# Editing a nanobody against a Gemella protein

The target is an immunoglobulin-like domain-containing protein from Gemella.

Target sequence: MERRLERTFYFIIPENATIKVGEDLDLGKDGIIARKAGHSYLDDLIIEGEVDNTKPGTYELVYKVTIDNKEHKRKRLITVVDENV

Starting nanobody, numbered sequentially along the chain: QVQLQESGGGLVQAGGSLRLSCAASGRTISNYDVGWFRQAPGKEREFVAAITASGGTTKYVDSVKGRFTISRDNSKNTVYLEMNSLKPEDTAVYYCGARRQRVSHNFDEENMDYWGQGTQVTVSS

Predicted structure:
């Protein structure tokens, strides 16, 4: 079975985001694609890291899927800003 | 959708222990924050404990700190509440609630998207 050129791996996560102090954000939906060889791996997605939305700063999240014992990672930054900036 | 089912409730003497399970079906629980809540007769449902989807943060109501432990096992699609040193005032129906992972660590019951049916815990004196 030839899979190298005919099977594409897609792992796409949402862009970095900026939220105001106290603002919420759904991390595990819209804009996420995790596919290999026509199979979706969204149910296997793990998001590491957390954001403290009460403190201004930049927070790192790592979106991960493990496919065929290989871990695939994408970094996402969430910036929390004070609305008075 | 996510369906939740609690188990592990029962009758136990004060000072005893129980472990509650919140088993999920329909979807993996790995992307959900999960909370335990309880409701005694004639009272409003109250928050007991929660664990984030990542497992990086746990939160407890003060009255159960040091006695209860929340944990998750994503390979079994289940969240647990280990209850030790049980007191008669812990008597209630215990519910698990789940919500899709998000930034806020506000686990109020109004922020939960899915609920189990509840399991009775009765602590005799």
């Amino acid at each position: 079975m030839e899979r190298r050129l005919e099977r594409t791996f897609y792992f796409i996560i949402p862009e970095n985001a900026t939220i105001k102090v106290g603002e919420d954000l759904d991390l595990g939906k819209d804009g996420i694609i995790a596919r290999k060889a026509g199979h979706s791996y969204l149910d296997d997605l793990i998001i590491e890291g957390e954001v403290d939305n009460t403190k201004p700063g930049t927070y790192e999240l790592v979106y991960k899927v493990t496919i065929d014992n290989k871990e695939h990672k994408r970094k996402r930054l969430i910036t929390v800003v004070d609305e008075n900036v | 959708q996510v369906q939740l089912q609690e188990s592990g409730g029962g009758l136990v003497q004060a000072g005893g222990s129980l472990r509650l399970s919140c088993a999920a079906s329909g979807r993996t629980i790995s992307n959900y924050d999960v909370g335990w809540f309880r409701q005694a007769p004639g009272k409003e449902r109250e928050f007991v404990a929660a664990i984030t989807a990542s497992g990086g943060t746990t939160k407890y109501v003060d009255s159960v700190k040091g006695r209860f432990t929340i944990s998750r096992d994503n390979s079994k699609n289940t969240v647990y509440l280990e209850m030790n040193s049980l007191k008669p005032e812990d008597t209630a129906v215990y519910y698990c609630g789940a919500r899709r992972q998000r930034v806020s660590h506000n686990f109020d019951e109004e922020n939960m998207d899915y609920w189990g049916q509840g399991t009775q815990v009765t602590v005799s004196s």

All structures and binding effects here are computed, not measured, and may be mistaken.

## Arginine 102 to tryptophan, valine 103 to leucine

Q: In the nanobody's CDR3, Arg102 salt-bridges target Asp24, while Val103 nestles among target Leu25, Leu27, Val51 and Asn53. Do these edits impair predicted binding?

A: Yes, severely. The mutant has no reliable pose, so the starting design remains the incumbent. Either larger side chain may crowd the site.

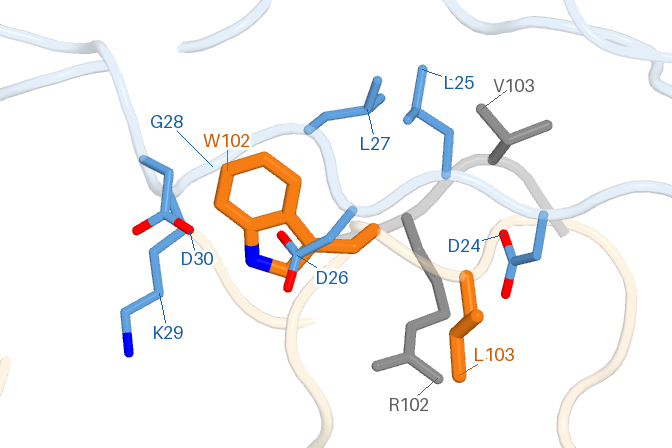
Valine 103 to leucine and arginine 102 to tryptophan, overlaid on the earlier pose near target Asp24 to Asp30, with old side chains gray, new ones orange and the target blue. Dashes in these pictures mark polar contacts in a single prediction; a bond that most other predictions lack is treated as absent in the text.

## Glycine 56 to serine, arginine 102 to glycine

Q: Gly56 in CDR2 grazes target Glu50, and Arg102 pairs with target Asp24. What is the predicted verdict?

A: Detrimental. Ser56 hydrogen-bonds to Glu50, but the salt bridge goes, as does nanobody Ser104's hold on Asp24. Glycine may loosen CDR3.

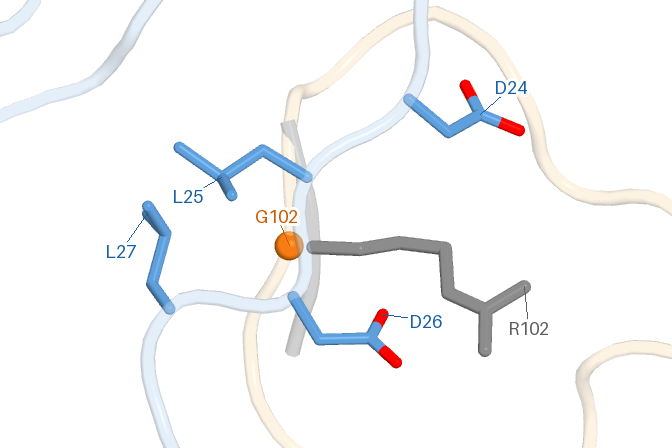
Arginine 102 to glycine, beside target Asp24 to Leu27.

## Glutamine 101 to phenylalanine, arginine 102 to lysine, valine 103 to histidine

Q: Gln101 and Val103 pair backbones with target Leu27 and Leu25, flanking Arg102's salt bridge. Are these edits deleterious to modelled binding?

A: Yes, highly, and no dependable pose emerges. Lysine keeps the charge, so the rings are likelier suspects, though neither is isolated.

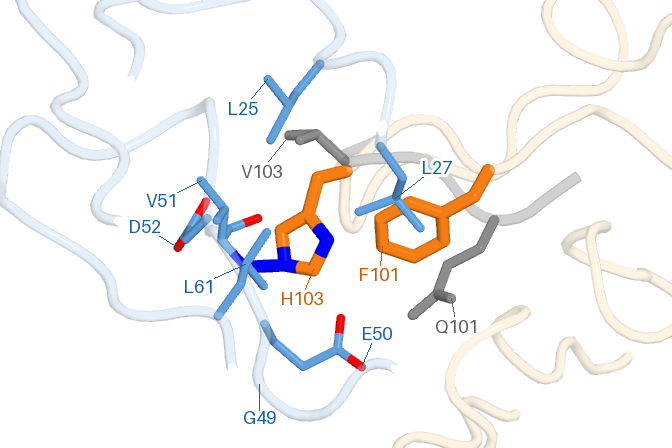
Valine 103 to histidine and glutamine 101 to phenylalanine, near target Leu25, Leu27 and Val51.

## Valine 103 to isoleucine

Q: Val103 occupies a largely hydrophobic pocket, its backbone bonded to target Asp24 and Leu25. Does isoleucine raise, lower or preserve predicted binding?

A: It lowers it. Ile103 keeps the Leu25 bond but loses target Asp24 and Asn53, suggesting little room for an extra carbon.

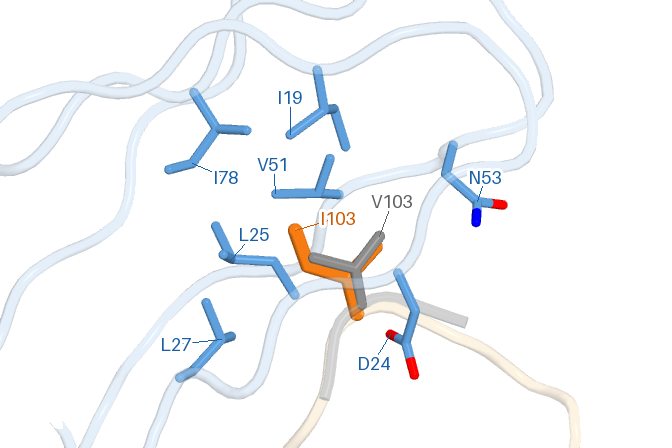
Valine 103 to isoleucine, among target Leu25, Leu27, Val51 and Asn53.

## Serine 54 to threonine

Q: Ser54 in CDR2 hydrogen-bonds to target Glu50. Is predicted binding impaired by threonine?

A: Not at all; it is enhanced, and this mutant becomes the incumbent. The same bond persists, so contacts do not explain the gain. Branching may steady the hydroxyl.

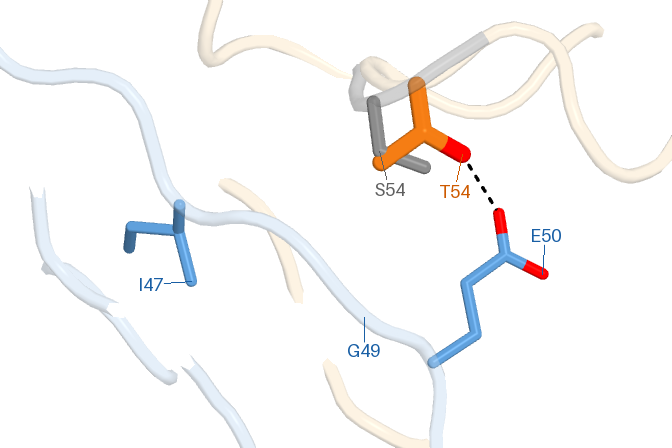
Serine 54 to threonine, beside target Glu50.

## Threonine 54 to serine, histidine 105 to phenylalanine, aspartate 108 to glutamate

Q: Thr54 bonds to target Glu50. In CDR3, His105 brushes target Glu50 and Val51, while Asp108 has no lasting partner. What is the computed verdict?

A: Detrimental. Ser54 keeps the bond, and neither Phe105 nor Glu108 engages the target. Undoing the previous gain may account for some of the decline.

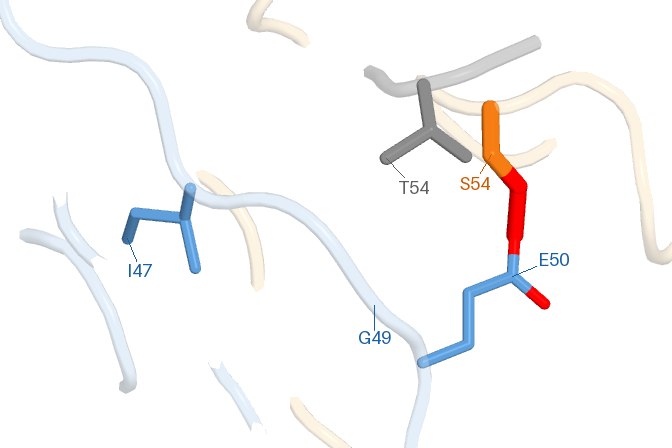
Threonine 54 to serine, near target Gly49 and Glu50.

## Valine 103 to threonine, histidine 105 to leucine

Q: Val103 lies against target Ile19, Leu25, Leu27, Val51 and Asn53, while His105 only skims the target. Are these edits predicted to be deleterious?

A: No, they are highly advantageous, and both enter the incumbent. Thr103 keeps the hydrophobic contacts, hydrogen-bonds to the backbone of target Glu23 and Leu25, and pairs backbones with Asn53. Leu105 rests against target Asp52, while nanobody Ser104 releases Asp24. Threonine probably suits the pocket by adding a hydroxyl to valine's shape, though either edit could contribute.

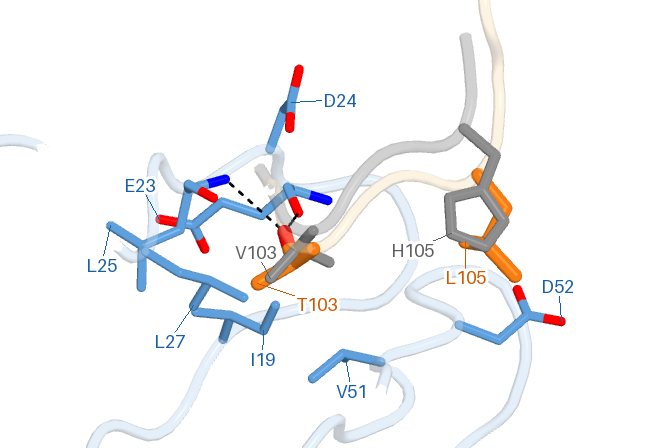
Valine 103 to threonine and histidine 105 to leucine, near target Glu23, Leu25, Val51 and Asp52.

## Asparagine 111 to arginine

Q: Asn111 in CDR3 just reaches target Asp24. Does arginine raise, lower or preserve modelled binding?

A: It roughly preserves it, and the incumbent stands. Arg111 salt-bridges Asp24, but such pairs often gain little because both charges must shed water.

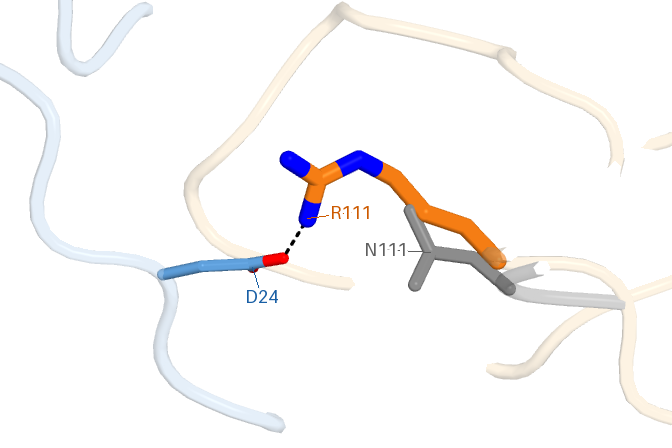
Asparagine 111 to arginine, beside target Asp24.

## Glutamine 101 to tyrosine

Q: Gln101 hydrogen-bonds to the backbone of target Leu27 and Ile47. Does tyrosine impair predicted binding?

A: Yes, badly. The mutant finds no trustworthy pose. A rigid ring probably cannot fit where slender glutamine does.

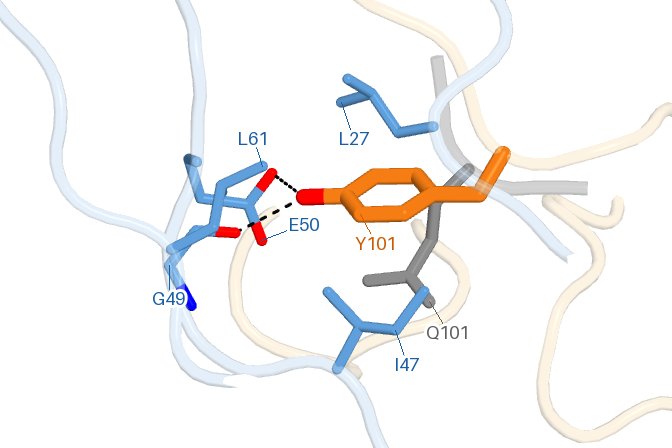
Glutamine 101 to tyrosine, near target Leu27, Ile47 and Glu50.

## Arginine 102 to isoleucine

Q: Arg102 now salt-bridges target Asp24 and Asp26. What is the predicted verdict on isoleucine?

A: About neutral, so the incumbent stays. Ile102 lies along target Asp24, Leu25 and Asp26, suggesting that covering this surface can substitute for charge pairing.

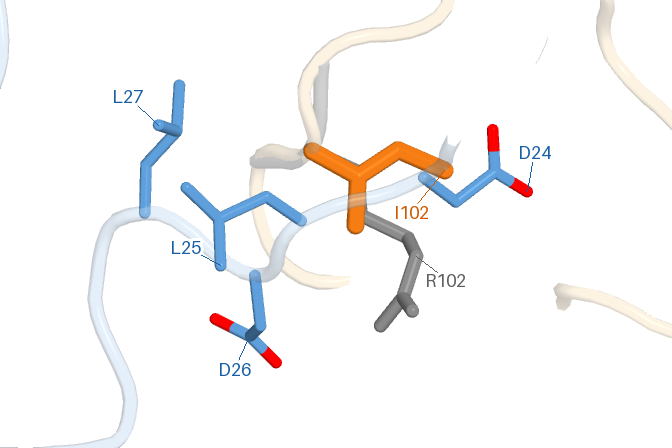
Arginine 102 to isoleucine, along target Asp24 to Leu27.

## Threonine 103 to isoleucine

Q: Thr103 fills its pocket and bonds to the backbone of target Glu23, Leu25 and Asn53. Is isoleucine deleterious to computed binding?

A: Yes, very. Ile103 retains much of the hydrophobic contact but loses the Glu23 and Asn53 bonds, and nanobody Leu105 leaves target Asp52. The missing hydroxyl and added bulk probably both matter.

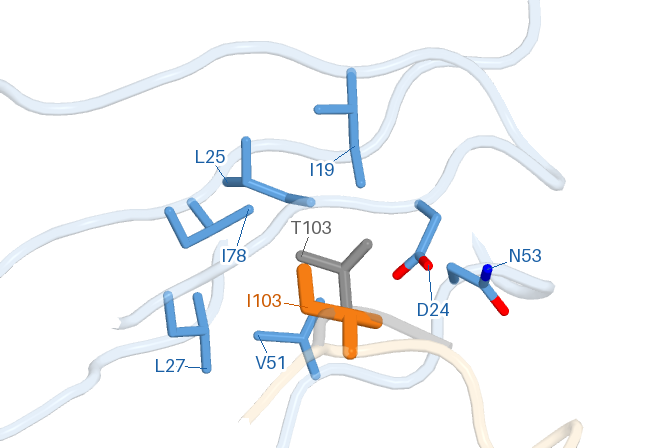
Threonine 103 to isoleucine, among target Ile19, Leu25, Val51 and Asn53.

## Glycine 56 to arginine, threonine 103 to valine

Q: Gly56's backbone bonds to target Glu50, and Thr103 bonds to target Glu23, Leu25 and Asn53. Do these edits raise, lower or preserve predicted binding?

A: They lower it. Arg56 touches Glu50 without a salt bridge and forfeits the backbone bond. Val103 still fills the pocket but drops the Glu23 and Asn53 bonds. Either loss could be responsible.

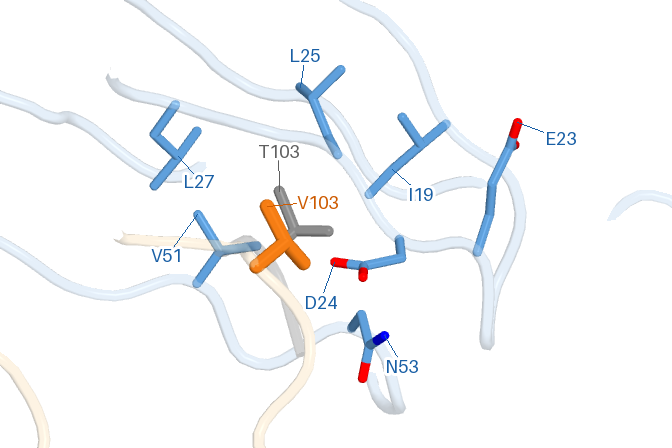
Threonine 103 to valine, near target Glu23, Leu25 and Asn53.

## Threonine 54 to serine, glutamine 101 to tyrosine

Q: Thr54 bonds to target Glu50, and Gln101 to the backbone of target Leu27 and Ile47. Is modelled binding impaired by this pair?

A: Yes, greatly. Tyr101 contacts target Leu27, Ile47, Gly49 and Glu50, but nanobody Arg102 loses target Asp26, hinting that the ring displaces the loop. Each edit was also the less favored option in an earlier single comparison.

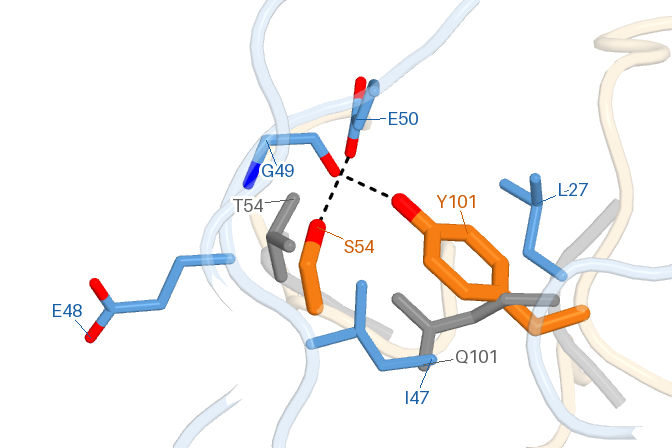
Glutamine 101 to tyrosine and threonine 54 to serine, near target Leu27, Ile47 and Glu50.

## Threonine 57 to isoleucine, arginine 102 to threonine

Q: Thr57 in CDR2 hydrogen-bonds to target Glu50, while Arg102 pairs with target Asp24 and Asp26. What is the predicted verdict?

A: Detrimental. Ile57 touches Glu50 but cannot replace the hydroxyl, and nanobody Gly56 loses its bond too. Thr102 makes only glancing contact, perhaps being too small. The effects cannot be separated.

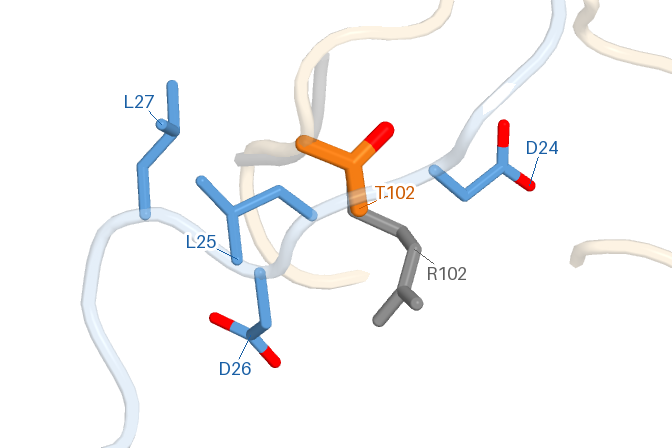
Arginine 102 to threonine, beside target Asp24 to Leu27.

## Threonine 57 to glutamate

Q: Thr57 offers its hydroxyl to target Glu50. Is glutamate deleterious to predicted binding?

A: Yes. Glu57 touches Glu50, but the bonds from nanobody positions 56 and 57 vanish. The target's carboxylate probably needs a donor here, and gets a like charge instead.

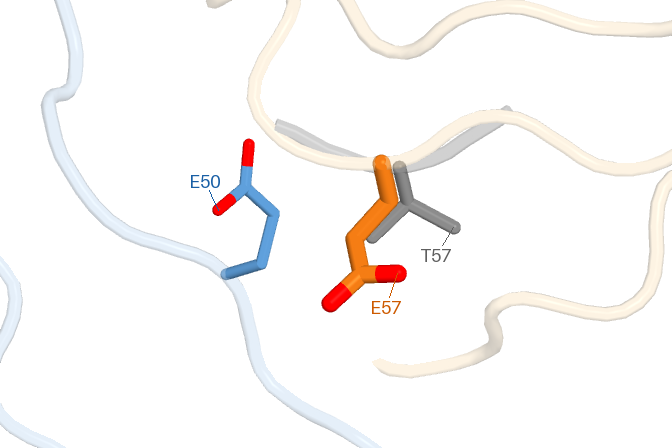
Threonine 57 to glutamate, beside target Glu50.

## Arginine 100 to phenylalanine, arginine 102 to leucine, asparagine 111 to arginine

Q: In CDR3, Arg100 salt-bridges target Asp26 but sits near the positive target Lys29. Arg102 pairs with target Asp24 and Asp26, and Asn111 grazes Asp24. Do these edits raise, lower or preserve computed binding?

A: They raise it, and this mutant becomes the incumbent. Phe100 spreads over target Leu27, Gly28, Lys29 and Ile47, Leu102 meets Asp26, and Arg111 takes over the Asp24 salt bridge. Trading repulsion near Lys29 for hydrophobic contact plausibly helps, but no mutant tests Phe100 alone.

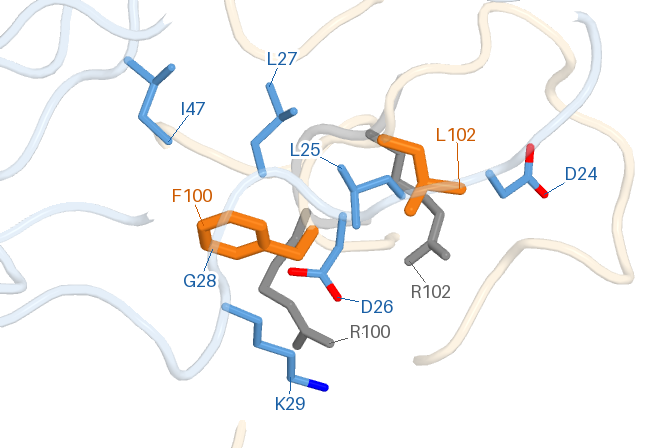
Arginine 100 to phenylalanine and arginine 102 to leucine, near target Asp26, Leu27, Lys29 and Ile47.

## Asparagine 31 to phenylalanine

Q: Asn31 in CDR1 hydrogen-bonds to the backbone of target Leu45 and Ile47. Does phenylalanine impair predicted binding?

A: Yes. Phe31 touches target Gly28 and Leu45 but loses those bonds, while nanobody Phe100 slips off target Leu27 and Ile47. The rings may compete for space.

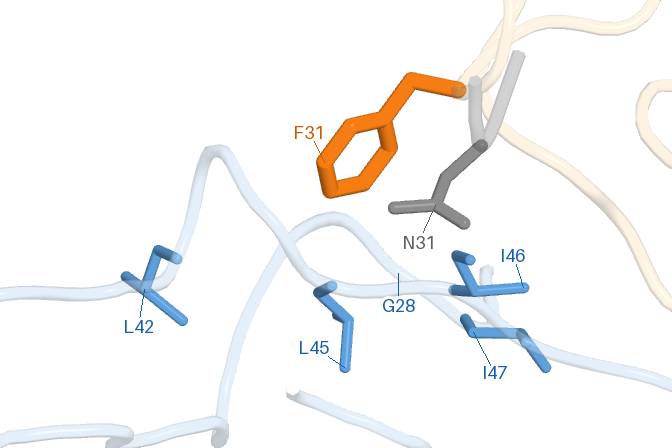
Asparagine 31 to phenylalanine, near target Gly28, Leu45 and Ile47.

## Threonine 103 to isoleucine, alongside Phe100

Q: In this incumbent, Thr103 still bonds to target Glu23, Leu25 and Asn53. What is the modelled verdict on isoleucine here?

A: Strongly detrimental. Ile103 loses the Glu23 and Asn53 bonds, and nanobody Thr52 and Thr57 loosen their grip on target Glu50. A poor fit in the pocket seems to spread to CDR2.

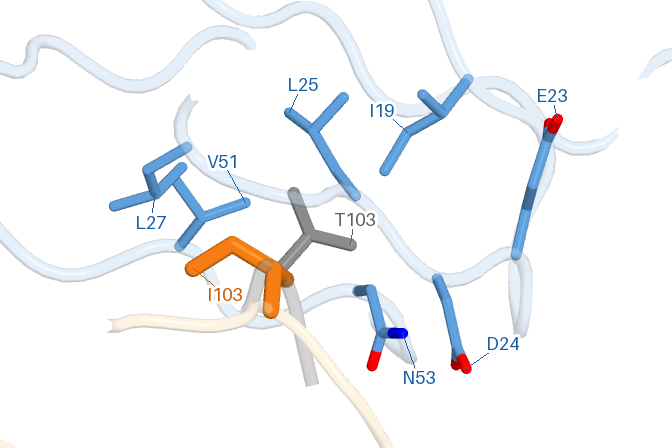
Threonine 103 to isoleucine, among target Ile19, Glu23, Leu25 and Asn53.

## What the target asks of a binder

The best design carries Thr54, Phe100, Leu102, Thr103, Leu105 and Arg111. It is predicted to bind far better than the start, with a confidently modelled interface.

Final sequence: QVQLQESGGGLVQAGGSLRLSCAASGRTISNYDVGWFRQAPGKEREFVAAITATGGTTKYVDSVKGRFTISRDNSKNTVYLEMNSLKPEDTAVYYCGARFQLTSLNFDEERMDYWGQGTQVTVSS

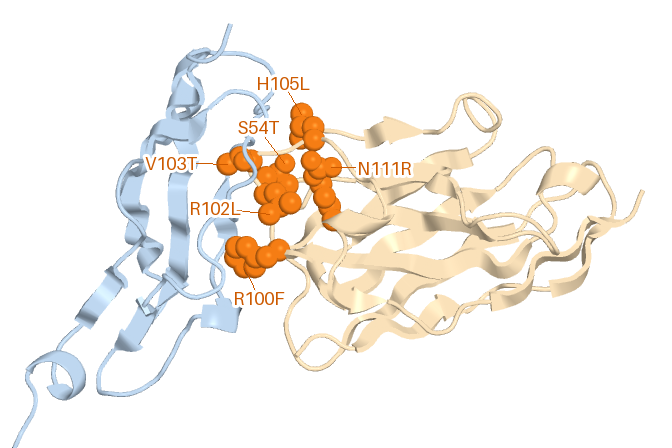
The final complex, with the target pale blue, the nanobody pale orange and changed side chains as orange spheres.

The predictions favor a CDR3 that pairs its backbone with target Leu25, Leu27 and Asn53. Nanobody position 103 does best with threonine, small enough for the hydrophobic pocket and able to bond to its backbone rim. Position 101 favors slim, polar glutamine.

Elsewhere, the models favor hydrogen-bond donors: nanobody Thr52, Thr54, Thr57 and the Gly56 backbone around target Glu50, and Asn31 against the backbone of target Leu45 and Ile47. Position 102 accepts arginine or a sizeable aliphatic side chain. Phe100, Leu105 and Arg111 belong to the preferred design, but each entered with other edits, and Arg111 alone changed little.

The predictions argue against anything larger than threonine or valine at 103, aromatic rings at 31 or 101, and an acid at 57. They also give little reason to add salt bridges merely because the target surface is acidic.